# Fitting a nanobody to a nuclear transport factor 2 family protein

The surface this nanobody covers is a patchwork of helices, strands and loops, rich in aromatic and other hydrophobic side chains, with a few positive charges among them. It belongs to a nuclear transport factor 2 family protein from Sphingobacteriaceae.

Target sequence: MSTLNEQQAAEQLLSGYAEVLNAANTALIPSFYTHDGAFMPDGFKTLTKKDLDNAGGKYLKNTGFKIKYAIISVTITPEYTFIDATAQTTAVSVGKKEEANLSSRDFFVLRKEGSDWKIFRYLFNRTQN

Starting nanobody: QVQLVETGGGLVQPGGSLRLSCTASGFTFSKRYMRWVRQAPGKGLEWLSGISGSGGSTTYADSVKGRFTISRDNAKNTLYLQMNSLQPDDTAVYFCAAPRGDDDDIFLVIFGEYYWGQGTQVTVSS

Predicted structure:
């Protein structure tokens, strides 16, 4: 596979991940992760793929949650792909009926399982609190 | 109406201890993930510790792990932070916080808005 095709596959994984979150289809989230993958959100414990199996979609659905990633760079190696990104999230605050906007720096480490790139590590930190 | 009220702050010498309390009302406390955060002078908010509604799962920031212990008494609707081996860098206003929803909604905990208390001042000074 050429470097361009690998870059496109990594970018498609990230856009697919955003689509799953935006549709509140949380049952699909674990399928994006390697068997030993982990999600490290700002201000919370590290979540394994197994922890994500139990995640509900109530917040994502009830607030109309949307996330949009902007990729800064993709670095491809034979074993790992690294994605530097930012994210913007919007959601309607429950009880306030106001839209909330949050920004973050997001970092993904991908590793192949079979022919598929999957998330080995994903972390973000908020850039404005 | 949700209300969170922190107490137990004060002046303490380096190496000393304090126990903070947070009383909560206006939601089902025993089903609510809770956290402690602090704000040092001129700095942003720093997450310190979180605890599940049952109390069975606790997490700590590296900066306080081993020195601070989060706990809760669901019969009293009260969250606690035991702070030991206090250093001058621990000087801050300390807040308890709760997300709007039960702790089985991890995306609320990660992405959602939090209710905050008024805070209690902790000053560590020789």
């Amino acid at each position: 596979m050429s470097t361009l095709n690998e870059q496109q596959a990594a970018e498609q994984l990230l856009s697919g991940y955003a689509e799953v979150l935006n549709a509140a289809n949380t049952a699909l989230i674990p399928s994006f992760y390697t068997h030993d993958g982990a999600f490290m959100p700002d201000g919370f414990k590290t979540l394994t793929k197994k922890d994500l199996d139990n995640a509900g979609g109530k917040y994502l659905k009830n607030t109309g949650f949307k996330i949009k990633y902007a990729i800064i760079s993709v670095t491809i190696t034979p074993e790992y792909t690294f994605i530097d990104a930012t994210a913007q999230t919007t959601a309607v605050s429950v009880g306030k009926k106001e839209e909330a906007n949050l920004s973050s720096r997001d970092f993904f480490v991908l590793r192949k399982e079979g022919s598929d790139w999957k998330i080995f590590r994903y972390l973000f930190n908020r850039t404005q609190n | 109406q949700v209300q969170l009220v922190e107490t137990g702050g004060g002046l303490v010498q380096p190496g000393g201890s304090l126990r903070l309390s947070c009383t909560a009302s206006g939601f089902t406390f025993s089903k609510r993930y809770m956290r402690w955060v602090r704000q040092a002078p001129g700095k942003g908010l720093e997450w310190l510790s979180g605890i599940s509604g049952s109390g069975g799962s606790t997490t700590y920031a590296d900066s306080v792990k081993g020195r601070f212990t989060i706990s809760r008494d669901n019969a009293k609707n009260t969250l606690y932070l035991q702070m030991n081996s206090l250093q001058p860098d621990d000087t801050a206003v300390y807040f308890c916080a709760a997300p709007r929803g039960d702790d089985d909604d991890i995306f609320l905990v990660i992405f959602g808005e939090y209710y905050w208390g008024q805070g209690t001042q902790v000053t560590v000074s020789s």

Numbering runs sequentially along each chain, with no antibody scheme. All structures and binding verdicts here are computed predictions, untested by experiment.

The binder makes most of its contacts through its third binding loop, CDR3, from Asp105 to Glu113. Each mutant is built on the best design so far and compared with it.

## Tyrosine 33 to serine, glutamate 113 to glutamine

What verdict would you give this pair of substitutions?

Prediction: Very unfavourable; binding falls sharply.

Binder Tyr33, in CDR1, rests against target Phe44, while binder Glu113 hydrogen-bonds to target Ser93. The mutant cannot be placed reliably on the target, and neither substitution can be blamed alone.

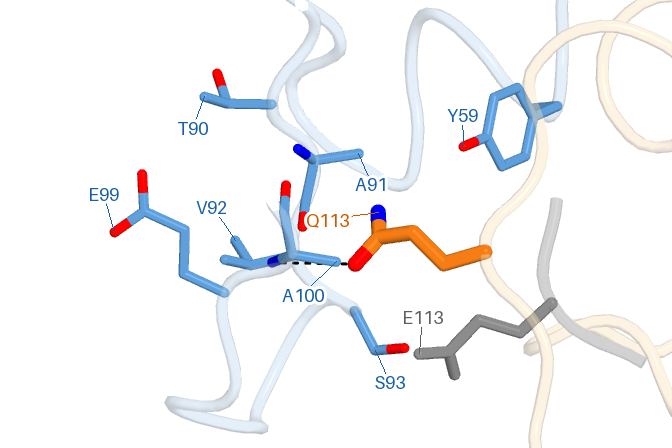
Glutamate 113 (gray) to glutamine (orange), with target residues including Ser93 and Ala100 in blue. Here and below, any dashes link polar atoms that lie close in one sampled model; the text goes by what most predictions agree on, which may be fewer bonds.

## Valine 109 to isoleucine

Would you expect isoleucine here to destabilise the complex?

Prediction: No, the complex is likely stabilised.

Both side chains lie against target Phe44. Isoleucine keeps valine's branch near the backbone and adds a carbon, which may cover the ring better. It is carried forward.

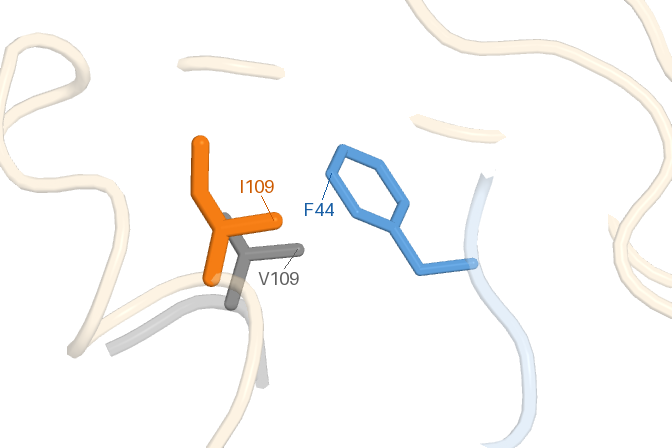
Valine 109 to isoleucine, beside target Phe44.

## Phenylalanine 111 to aspartate

Would this aspartate be worth keeping?

Prediction: No, binding declines.

Binder Phe111 nestles among target Tyr59, Phe65 and Phe124. Aspartate gains a salt bridge to target Arg126 and a backbone hydrogen bond to Tyr59, but loses Phe124. The polar gains apparently cannot replace a ring among rings.

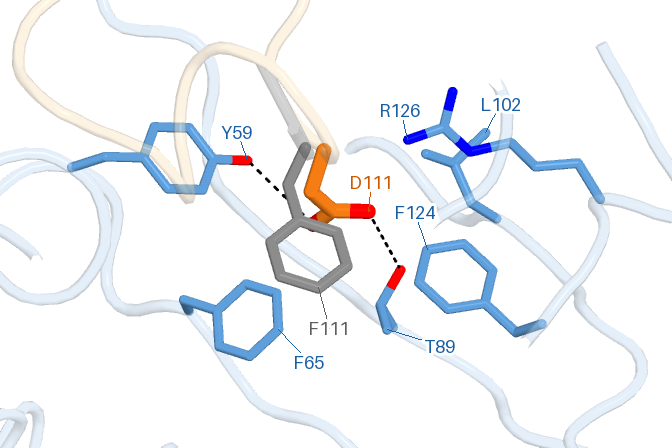
Phenylalanine 111 to aspartate, with target Tyr59, Phe65, Phe124 and Arg126.

## Leucine 108 to tryptophan

Up, down or flat: where does tryptophan take binding?

Prediction: Down.

Tryptophan keeps leucine's contact with target Tyr59 and reaches target Val94, but binder Phe107 loses touch with target Leu21. The extra bulk may nudge its neighbour out of place.

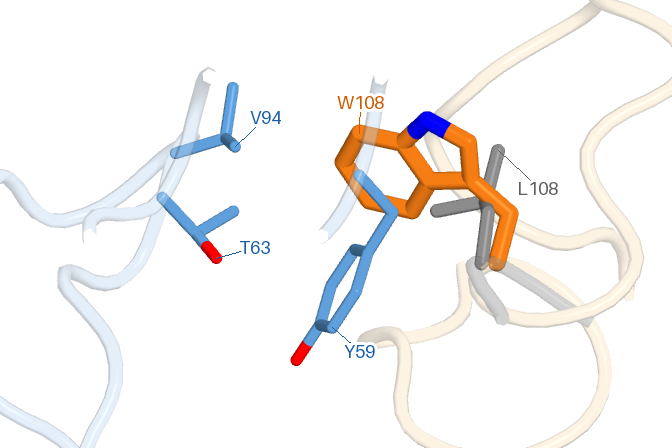
Leucine 108 to tryptophan, with target Tyr59, Thr63 and Val94.

## Aspartate 105 to asparagine

What happens to binding if asparagine goes in here?

Prediction: Binding decreases steeply.

Binder Asp105 hydrogen-bonds to the backbone of target Lys58 and Tyr59. Asparagine is similar in size, yet yields no trustworthy complex. A charged carboxylate probably grips these backbone NH groups better than a neutral amide can.

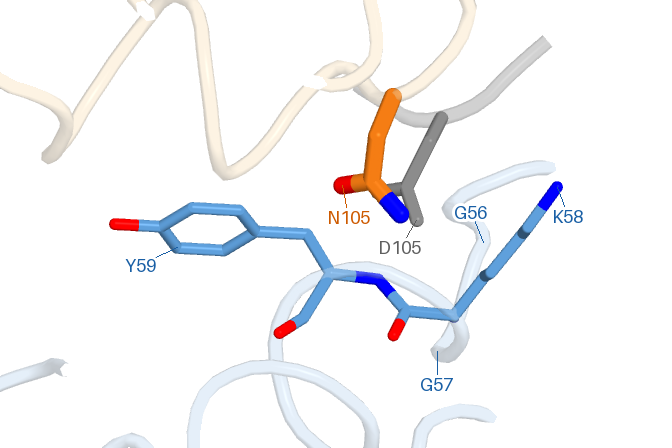
Aspartate 105 to asparagine, beside target Gly56 through Tyr59.

## Phenylalanine 107 to valine

How would you judge valine at this position?

Prediction: Strongly unfavourable; binding drops a long way.

Binder Phe107 touches target Leu21, Thr26, Ile29, Ala55 and Leu60. With valine, the binder's placement becomes uncertain, suggesting that this largely hydrophobic pocket needs a bigger occupant.

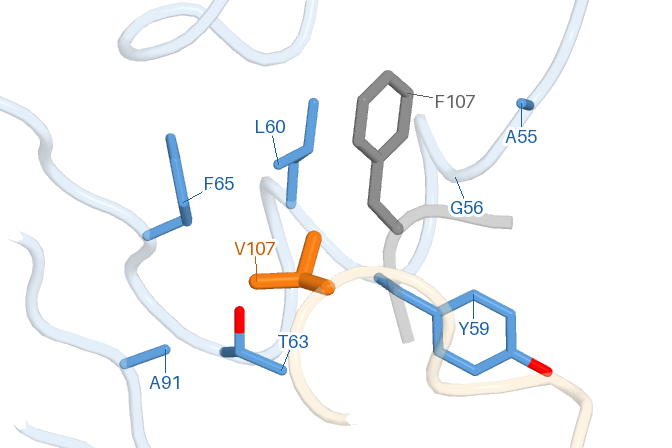
Phenylalanine 107 to valine, with target Ala55, Tyr59 and Leu60.

## Glycine 112 to tyrosine

Would tyrosine here destabilise the complex?

Prediction: Yes, it is likely to be greatly destabilised.

Binder Gly112 only grazes target Tyr59, and the mutant has no dependable binding arrangement. A large ring may crowd the interface or distort the loop.

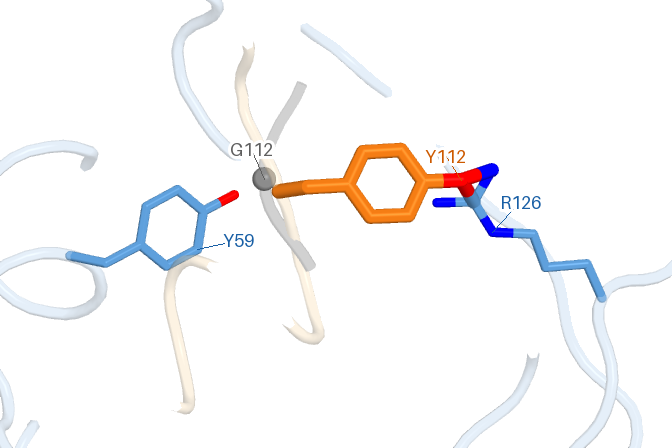
Glycine 112 to tyrosine, with target Tyr59 and Arg126.

## Arginine 100 to serine, isoleucine 110 to proline

Is this pair worth adopting?

Prediction: No, binding declines severely.

Binder Arg100 sits near the like charge of target Lys96. Binder Ile110 contacts target Phe39, Pro41 and Phe124, and its backbone hydrogen-bonds to Arg126. No convincing complex remains after the swap. Proline may distort the loop, outweighing any relief from repulsion, but the two effects cannot be separated.

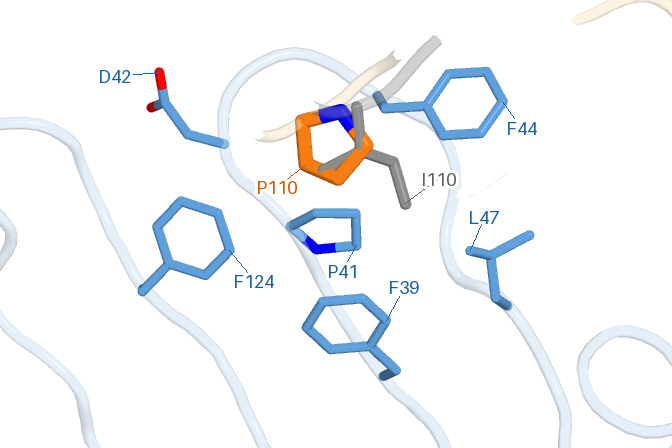
Isoleucine 110 to proline, with target Phe39, Pro41 and Phe124.

## Isoleucine 106 to tyrosine

Does binding go up, go down or stay flat?

Prediction: Up.

Tyrosine retains isoleucine's contacts with target Leu47 and Ala55, reaches target Phe44, and adds a backbone-to-backbone hydrogen bond with Ala55. The longer ring plausibly bridges two target loops. It joins Ile109 in the best design so far.

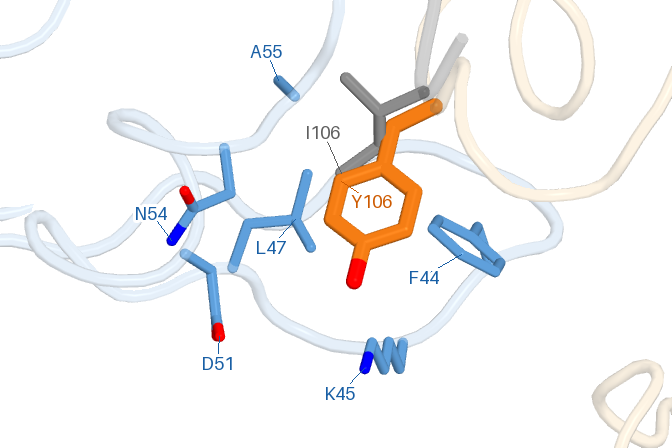
Isoleucine 106 to tyrosine, with target Phe44, Leu47 and Ala55.

## Tyrosine 33 to leucine

What does introducing leucine do to binding?

Prediction: Binding decreases.

Binder Tyr33 leans on target Phe44, whereas leucine hardly reaches it. Hydrophobic character alone seems insufficient without the ring's length and flat face.

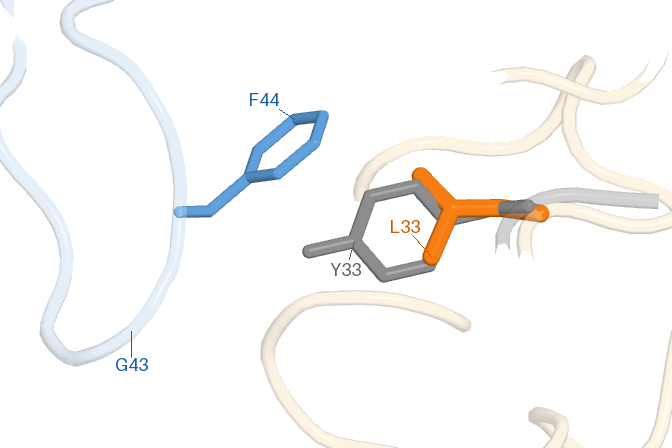
Tyrosine 33 to leucine, beside target Gly43 and Phe44.

## Isoleucine 110 to glutamate

What is your verdict on glutamate here?

Prediction: Highly unfavourable; binding plunges.

Binder Ile110 now touches target Pro41, Phe44 and Phe124, with a backbone hydrogen bond to Arg126. Glutamate merely brushes Arg126. The binder shifts, losing hydrogen bonds to the target backbone at Gly43 and Lys58. Burying a charge in this oily patch is probably too costly.

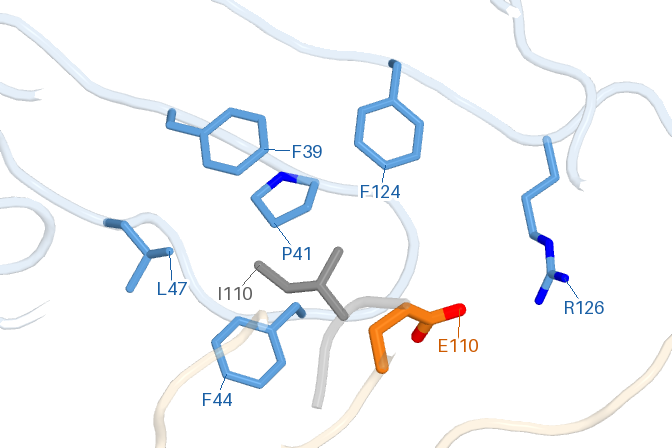
Isoleucine 110 to glutamate, with target Pro41, Phe44, Phe124 and Arg126.

## Leucine 108 to alanine

Do you expect alanine to destabilise the complex?

Prediction: Yes, it is likely destabilised.

Both residues touch target Tyr59, but alanine presumably covers less of it. Since tryptophan also fares worse, leucine's intermediate size appears to suit the site.

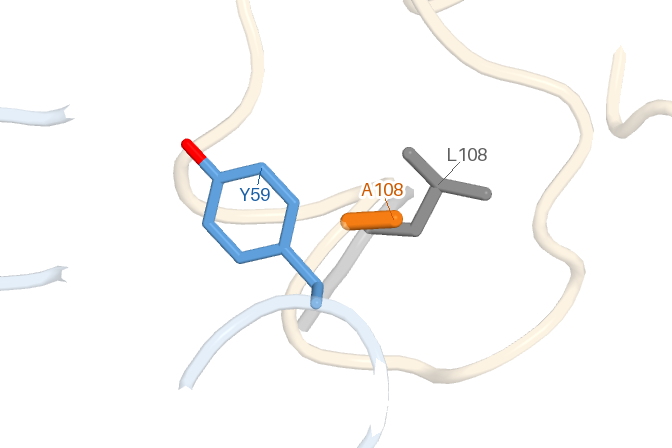
Leucine 108 to alanine, beside target Tyr59.

## Tyrosine 33 to tryptophan, glycine 112 to isoleucine

Would these substitutions earn their place?

Prediction: No, binding declines sharply.

Binder Tyr33 meets target Phe44, and binder Gly112 skims target Tyr59. Enlarging both leaves no reliable docking position. Crowding at 112 would echo the tyrosine result there, though tryptophan could contribute too.

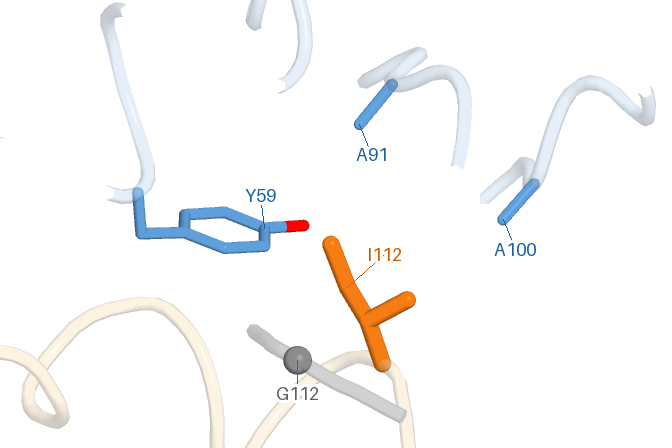
Glycine 112 to isoleucine, overlaid on the earlier design's pose, with target Tyr59, Ala91 and Ala100.

## Phenylalanine 107 to tryptophan, glycine 112 to serine

Up, down or flat for this pair?

Prediction: Up.

Binder Trp107 keeps phenylalanine's contacts with target Ile29, Ala55 and Leu60, gives up Thr26, and adds Leu21, Phe39, Leu52 and Tyr59. It also hydrogen-bonds to the backbone of target Gly56, which phenylalanine's ring cannot do. Where glycine only skims Tyr59, binder Ser112 makes a backbone hydrogen bond to target Arg126.

A fuller pocket and extra hydrogen bonds could both help, so neither substitution gets sole credit. Both are carried forward.

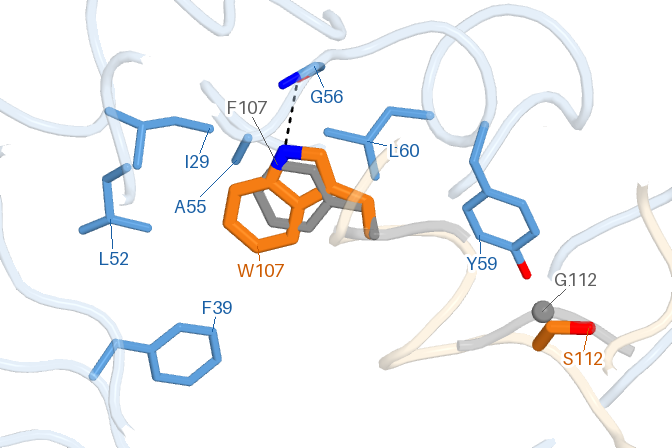
Phenylalanine 107 to tryptophan and glycine 112 to serine, with target Ile29, Phe39, Leu52, Gly56 and Tyr59.

## Leucine 108 to glutamine, serine 112 to valine

What happens to binding when both go in?

Prediction: Binding decreases greatly.

Glutamine still touches target Tyr59. Valine keeps the backbone hydrogen bond to target Arg126 and also meets Tyr59, while binder Asp103 loses target Lys58. These modest changes do not explain so large a drop.

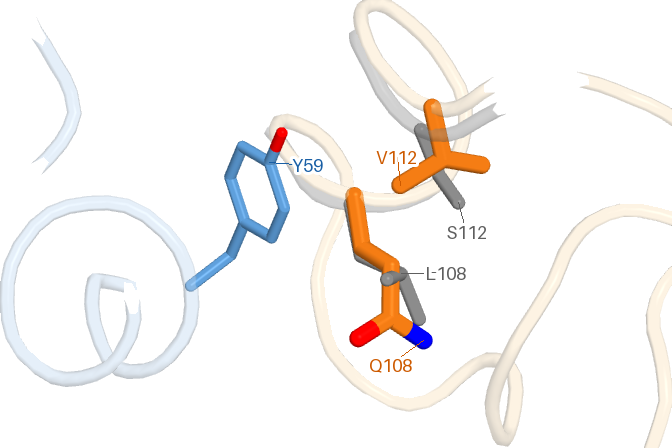
Leucine 108 to glutamine and serine 112 to valine, beside target Tyr59.

## Aspartate 105 to histidine

How would you rate histidine here?

Prediction: Very unfavourable; binding falls steeply.

Histidine trades aspartate's hydrogen bonds to the backbone of target Lys58 and Tyr59 for bonds to target Asp53 and the Ala55 backbone. Binder Tyr106 loses its own bond to Ala55. As with asparagine, the carboxylate seems hard to replace.

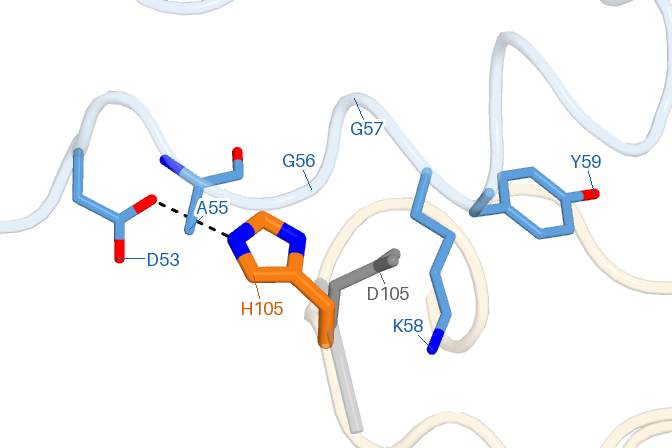
Aspartate 105 to histidine, with target Asp53, Ala55, Lys58 and Tyr59.

## Isoleucine 109 to leucine

Would swapping these isomers destabilise the complex?

Prediction: Yes, it likely would.

Leucine still meets target Phe44, but binder Trp47, Asp103 and Phe111 lose contact with target Phe44, Lys58 and Thr89, respectively. Moving the branch may alter how the loop sits.

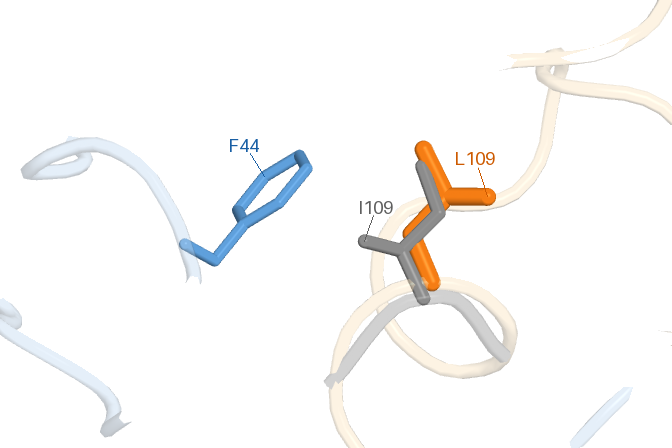
Isoleucine 109 to leucine, beside target Phe44.

## The best design overall

The best design combines isoleucine 106 to tyrosine, phenylalanine 107 to tryptophan, valine 109 to isoleucine and glycine 112 to serine. Its interface is modelled with confidence, and its predicted binding is far better than the starting nanobody's.

Final sequence: QVQLVETGGGLVQPGGSLRLSCTASGFTFSKRYMRWVRQAPGKGLEWLSGISGSGGSTTYADSVKGRFTISRDNAKNTLYLQMNSLQPDDTAVYFCAAPRGDDDDYWLIIFSEYYWGQGTQVTVSS

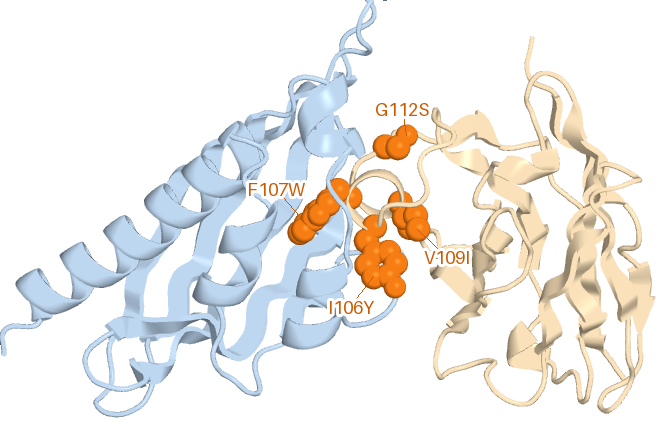
The final complex, with the target pale blue, the binder pale orange and the substituted side chains as orange spheres.

## What this target wants

The predictions favour a hydrophobic CDR3 pinned by hydrogen bonds to the target backbone. Aromatic rings suit three binder positions: Tyr106 between target Phe44 and Ala55, Trp107 in the pocket around target Ile29 and Leu60, and Phe111 among target Tyr59, Phe65 and Phe124. Between them, the binder does best with aliphatic Leu108, Ile109 and Ile110, where size and branching appear to matter.

They also favour keeping binder Asp105 against the backbone of target Lys58 and Tyr59, binder Tyr33 against target Phe44, and a small residue at binder position 112. They argue against acidic side chains at 110 or 111, shrinking 107, adding bulk at 112, and giving up the carboxylate at 105.